User: What is the target, and where does this minibinder sit on it?

Target: MEIQFLGTGAGQPSKSRNTQAIALKMLDERNEIWLFDCGEASQHQILNTAIKPRKITKIFITHLHGDHIFGLPGFLSSRSFQSSDEQTDLDLYGPVGIKEFVLAGLRISGSHLGYRINFHEIDSAGKIFEDDSFEVYTDLLDHTIFCLGYRVVEKNRVGELDANALKEAGLPFGPLFGKIKKGEVVDYDGKTFDPKDYIGADKVGKIVTILGDTRKTNTAVRLAWQADLLVHEATYEAAESKMARAHGHSTTKQAADVAKEAGVNRLLLTHISARYVGPLVGQLVREAQDVHANTFVAKDLYEEKIG

Starting binder: MSDDDDKKKKSLAEELALELLRRYNGKNEKIIEKFIKFFQGKEEKEALLKVFEEYRKKRKKKK

Predicted structure:
Amino acid sequence: MEIQFLGTGAGQPSKSRNTQAIALKMLDERNEIWLFDCGEASQHQILNTAIKPRKITKIFITHLHGDHIFGLPGFLSSRSFQSSDEQTDLDLYGPVGIKEFVLAGLRISGSHLGYRINFHEIDSAGKIFEDDSFEVYTDLLDHTIFCLGYRVVEKNRVGELDANALKEAGLPFGPLFGKIKKGEVVDYDGKTFDPKDYIGADKVGKIVTILGDTRKTNTAVRLAWQADLLVHEATYEAAESKMARAHGHSTTKQAADVAKEAGVNRLLLTHISARYVGPLVGQLVREAQDVHANTFVAKDLYEEKIG
Amino acid sequence: MSDDDDKKKKSLAEELALELLRRYNGKNEKIIEKFIKFFQGKEEKEALLKVFEEYRKKRKKKK
């Protein structure tokens, strides 16, 4: 499971930072990519990556400000041209109003997509998706308009079969290993093999919390609770806490406080003001690391493995 | 919690508490206790304590 940033800038694109779009890559887990926000020209950023648009099966919109949604018409159209007979439908989650925005753009432009969009408009906190392998939760943040954060939970998996212990105990490699893995007691060559003695502890799933724009808020802390990765805005440096609050944003130090309070492992900072260039980005990193050591300020196209 | 099972939708805080309990199989009670202590609302905190106590009772019955 990997995270890749397509845009890390605040408000409008700059030469070094496009506006917010974040890819959660679950290619090994479910052969899918989930996109969080779709800032202006996100389809252009994708051209600089190995991401195939047809692998993006879900989009989660945090709020309706233009720097988070203006890439949608172009991306959705581009995804249709790259669609083959194997293209799956798209699930689009976001605040009430996102459906109207998308459908108006497609209707006015005369666009016909080669796939369907299933709209999931959100007006309250709760669990918004669950299947056999993942859960997604959303909660309200503290911004100038209605704004969401998303907690993506990979479910725990059954522990690994201890094949060496089974072999050493006298069970040969073969179909009987499959029975042990399924939790069936096996009798072989006068011995009983109990699955509880040969299956390891459950594999703990990953937790990824990705937030939209927000002032420091306790809903961010609870949504990020024990996350392996938190993606949090840090629009301003620590000294600018009054300006951050006035504009509905967070400082580097406030984002790091959220990560520390929630017990987050990795913090990645994004939504960086265009005022921070060159060496000033190093200051942002140090301010956050003084509070939460395992912190980095993301750059466009930056990718890392989660966990 | 039987009334909640019959008709009422759980709050996000209750859902997150249950997710944490399932994730750690109840073994990391300090993490869950810190989660509950984080909430300042009296009603929300009481609901979370009820979820935690009911989970603990179910574990005792399994033994």

Model: The target is ribonuclease Z from Lactococcus lactis subsp. cremoris, an enzyme of tRNA maturation. The site spans a strand surface bearing K127, Y137 and R151, and a neighboring helix and loop bearing R222 and W225. The binder's first helix lies mainly over the strands, and its second beside W225. All structures here are modelled, so every effect on binding is a prediction, not a measurement.

User: With the starting binder as the baseline, what do L16G, E19D, L20Q and F39Q do?

Model: The modelled interface deteriorates sharply. In the baseline, L16 and E19 rest against the target's Y137, E19 forms a salt bridge with its R151, L20 meets its W225, and F39 its R222. The mutant cannot be placed reliably, so its contacts are unknown. Losing hydrophobic surface, shortening the acid and putting glycine in a helix could each contribute.

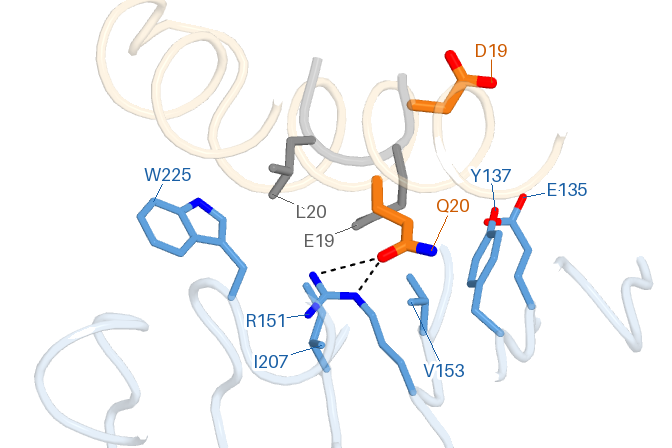
L20Q and E19D near the target's Y137, R151 and W225, with old side chains gray, new ones orange and target residues blue. Only one of the repeated predictions is pictured each time, with dashes for its possible hydrogen bonds; the text counts only contacts that most of the models share.

User: What about R23A with F35W?

Model: This design is predicted to bind much more weakly. The original R23 hydrogen-bonds to the target backbone at E154 and G205, while F35 lies against the target's R222 and W225. Alanine cannot make those side-chain bonds, and tryptophan may be too bulky, but no dependable pose emerges to check either idea.

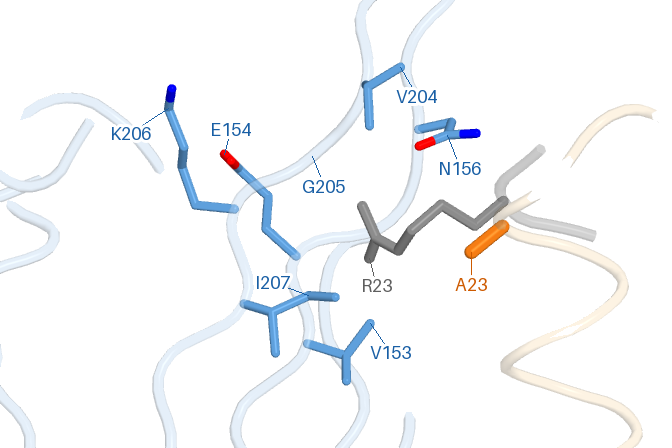
R23A, overlaid on the baseline pose, near the target's E154, G205 and I207.

User: And R23K with F35E?

Model: Again the modelled interface deteriorates greatly, and the binder's placement is uncertain. Lysine keeps the charge but lacks arginine's broad hydrogen-bonding group, and glutamate puts a charge where a ring met the target's W225. Since both positions change together, neither can be blamed alone.

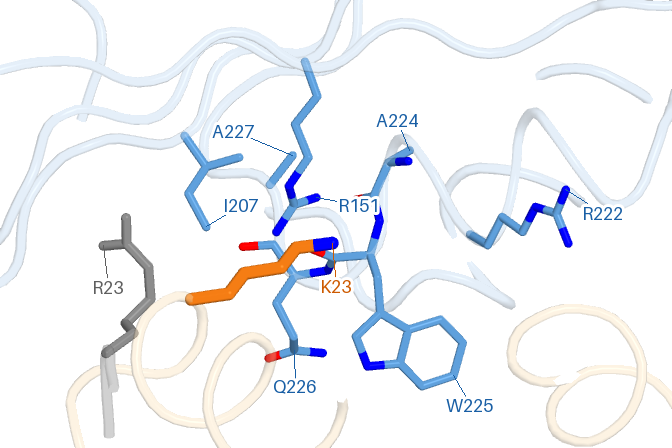
R23K, overlaid on the baseline pose, with the target's R151, I207 and W225.

User: How does K7E with E15L fare?

Model: The modelled interface improves. The binder's E15 had a salt bridge with the target's K127 and lay against Y137. L15 gives up the bridge but keeps the ring contact. Meanwhile position 7, previously unengaged, pairs with K127 as a glutamate, despite the target's acidic E130 nearby. Plausibly, the loop now handles the charge while leucine better suits the aromatic surface. Both mutations enter the baseline.

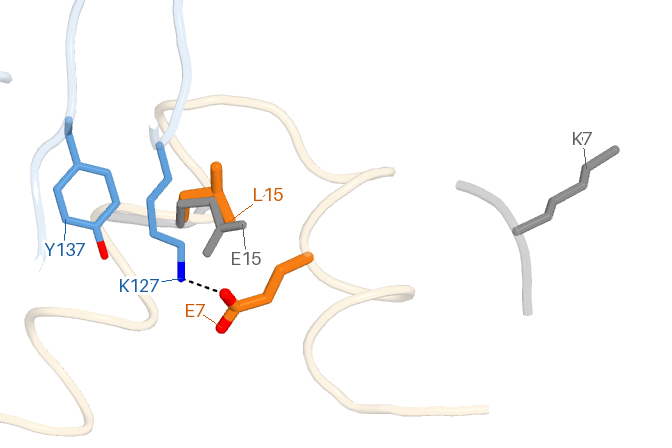
E15L and K7E with the target's K127 and Y137.

User: What happens with L12I, F38L, F39Y and V51L?

Model: The binder is predicted to bind more tightly. I12 covers the same target patch as leucine did: A125, G126, Y137 and D139. L38 keeps the target's V221 and W225 and trades N218 for R222. Y39 stays against R222, and position 51 remains off the interface. The binder's L15 also gains contact with the target's G126, and its I31 with W225. This suggests a snugger fit, though no single mutation can be credited. All four join the baseline.

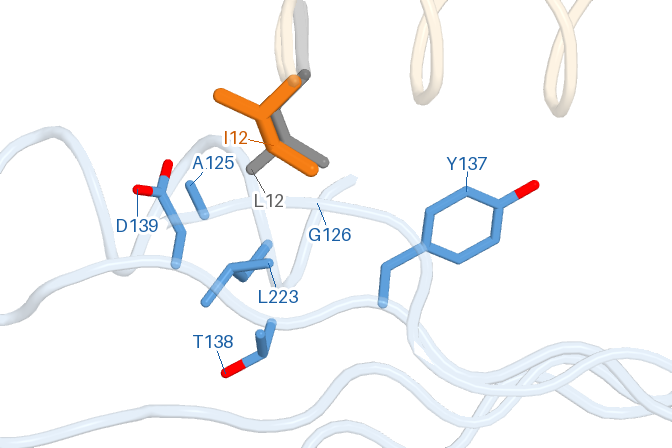
L12I beside the target's A125, G126, Y137 and D139.

User: What do S2F and K57E do?

Model: The modelled interface is essentially unchanged. Neither position, one near the binder's N-terminus and one in its third helix, holds a lasting contact with the target before or after. The baseline stays.

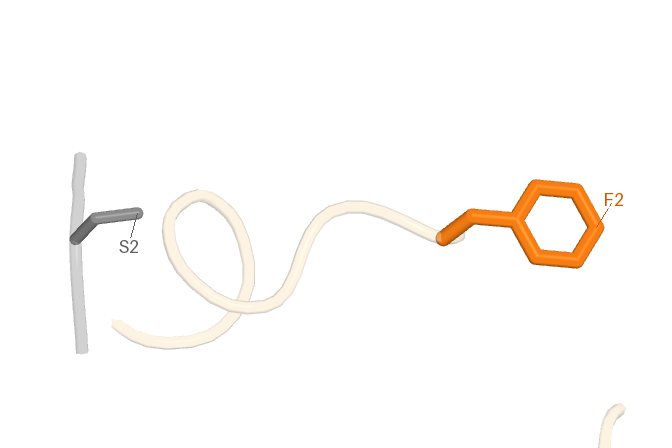
S2F, with the earlier binder overlaid on the new pose and no target residue close enough to draw.

User: What about E7D and I12H?

Model: Predicted binding is weaker. D7 loses the salt bridge to the target's K127, perhaps because aspartate is too short. H12 keeps isoleucine's neighbors and adds hydrogen bonds to the target backbone at G126 and T138, but the binder's L15 loses contact with G126 and Y137. The new bonds apparently do not repay those losses, and the baseline stands.

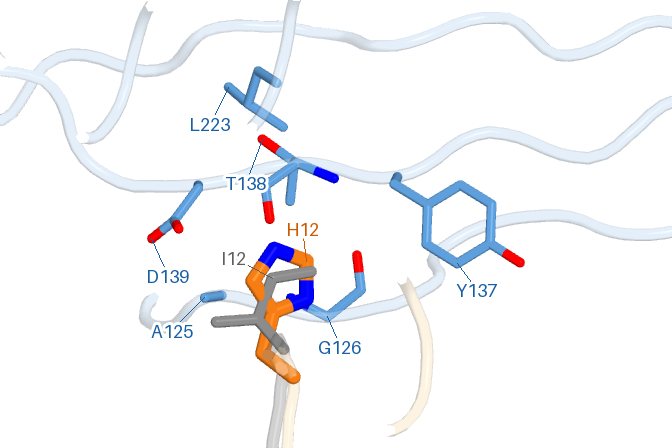
I12H among the target's G126, Y137, T138 and D139.

User: How does a design with L15V, E19Y, R23Q and F35R do?

Model: Its modelled interface deteriorates severely, with no trustworthy pose to inspect. In the baseline, E19 and R23 form salt bridges with the target's R151 and D228, which neutral replacements cannot do. Valine offers less reach toward the target's Y137 than L15 does, and arginine at 35 would bring a like charge toward its R222. Any of these could matter.

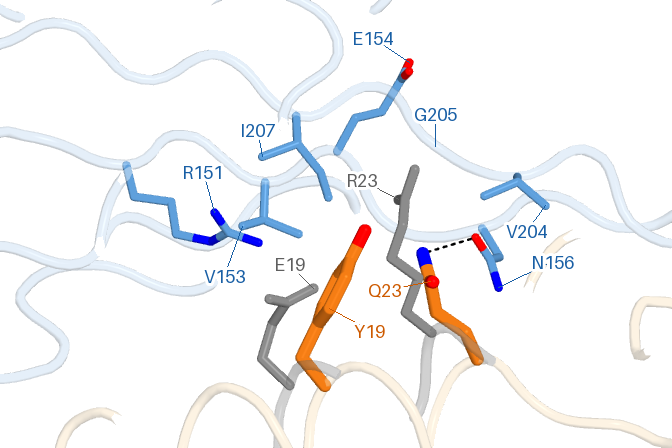
E19Y and R23Q near the target's R151, V153, G205 and I207.

User: And E19K, I31Y, K34Q and L38Y?

Model: Much weaker binding is predicted, and the pose is unresolved. E19K would put a positive charge opposite the target's R151. The binder's I31, K34 and L38 all border the target's W225, with I31 also bonding to it through its backbone, so two tyrosines might crowd that cluster. The contributions cannot be separated.

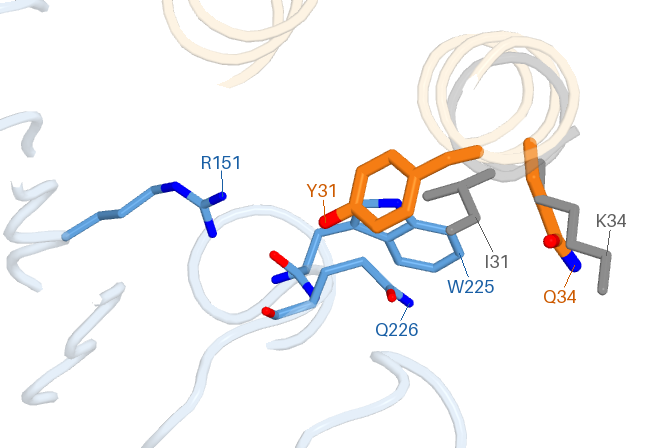
I31Y and K34Q, overlaid on the baseline pose, beside the target's W225 and Q226.

User: What comes of I12M, K34E, F35T and L38F?

Model: The modelled interface deteriorates markedly. M12 trades the target's Y137 for R222, while T35 and F38 lose R222. T35 gains a hydrogen bond to the target's W225, but E34 only grazes that residue, and the binder's L20 and I31 lose it altogether. A loosened enclosure of the tryptophan is a likely cause, and new contacts elsewhere do not appear to compensate. The baseline is kept.

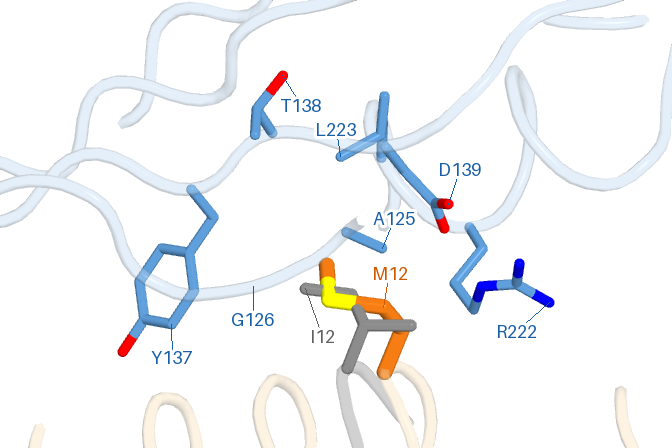
I12M with the target's A125, G126, Y137, D139 and R222.

User: What about S11T, K30S, K34R and K57E?

Model: Predicted binding stays about level. R34 lies against the target's W225 as lysine did, suggesting that either long basic side chain can serve. Positions 11, 30 and 57 have no persistent target contact in either form. None of these mutations is carried forward.

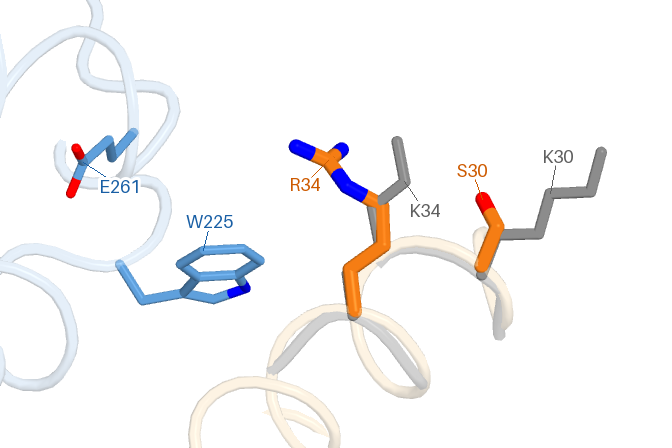
K34R and K30S near the target's W225 and E261.

User: How about S2F with D5E?

Model: There is no appreciable change in the modelled interface. Both residues sit in the binder's N-terminal loop, and neither engages the target before or after, so the baseline remains.

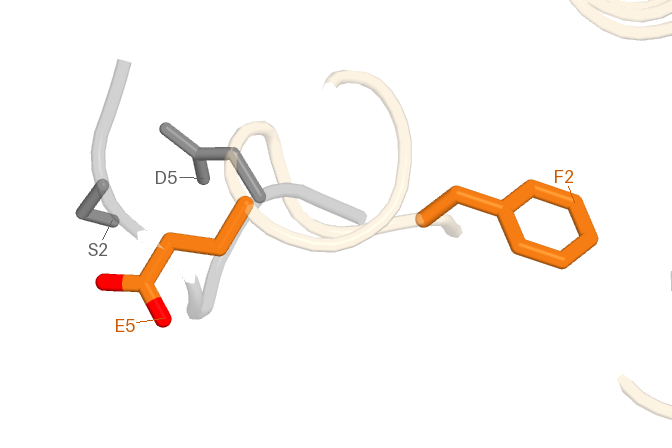
S2F and D5E, with the earlier binder overlaid on the new pose and no target residue within drawing range.

User: And D6E with K42P?

Model: The design is predicted to bind about as well as the baseline, which is retained. Neither position has a steady target partner before or after. Proline often disrupts helices, but position 42 is near the start of the binder's third helix, where it may be easier to accommodate.

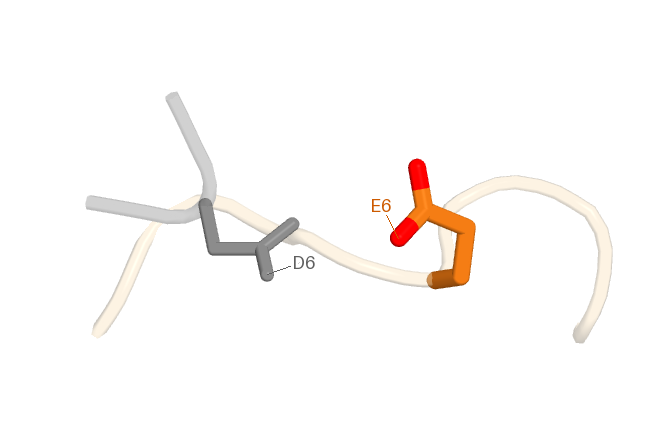
D6E, with the earlier binder overlaid on the new pose and no target residue near enough to show.

User: What do M1S and S2F do together?

Model: The modelled interface holds steady. Both positions were unengaged; now S1 brushes the target's E130 and F2 leans against its K127. These contacts at the chain's tip seem to add little, and the baseline is unchanged.

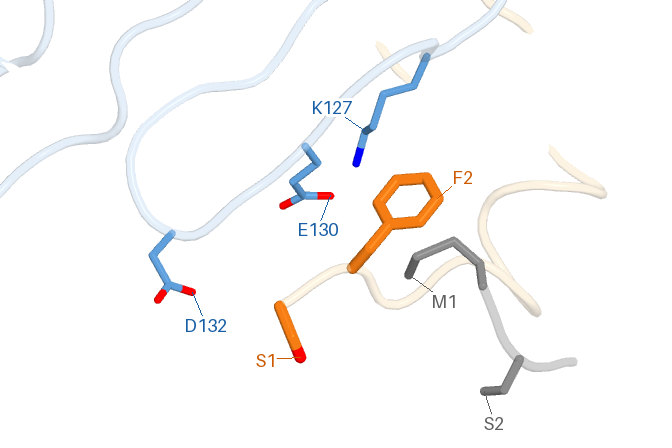
S2F and M1S, with the earlier binder overlaid on the new pose, near the target's K127, E130 and D132.

User: Which design comes out best overall?

Model: The one carrying K7E, L12I, E15L, F38L, F39Y and V51L. Its interface is modelled with confidence, and it is predicted to bind more tightly than the starting binder.

Its sequence: MSDDDDEKKKSIAELLALELLRRYNGKNEKIIEKFIKLYQGKEEKEALLKLFEEYRKKRKKKK

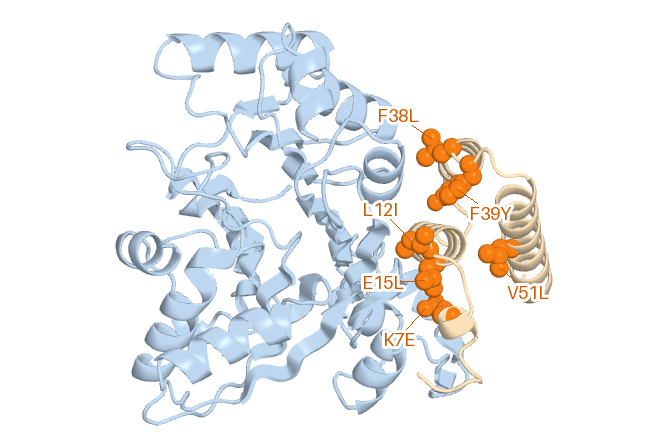
The whole final complex, with the target pale blue, the binder pale orange and side chains that differ from the start as orange spheres.

User: So what does this target want from a binder?

Model: The predictions favor two hydrophobic patches. The binder's I12, L15 and L16 cover the target's Y137 region with aliphatic side chains. Its L20, I31, F35 and L38 gather around the target's W225, with lysine or arginine alongside at 34 and Y39 against the target's R222.

They also favor complementary charges: glutamate at binder position 7 for the target's K127, glutamate at 19 for R151, and arginine at 23 for D228 and the nearby backbone. The binder's R22 pairs with the target's E135 throughout its modelled baselines at start and finish, but is never mutated.

The predictions argue against shortening those glutamates, replacing E19, R23 or F35, or trading hydrophobic contact for an extra hydrogen bond. Mutations always came in groups, so these lessons describe combinations more firmly than single residues. Changes confined to the extreme N-terminus or to unengaged positions make little predicted difference.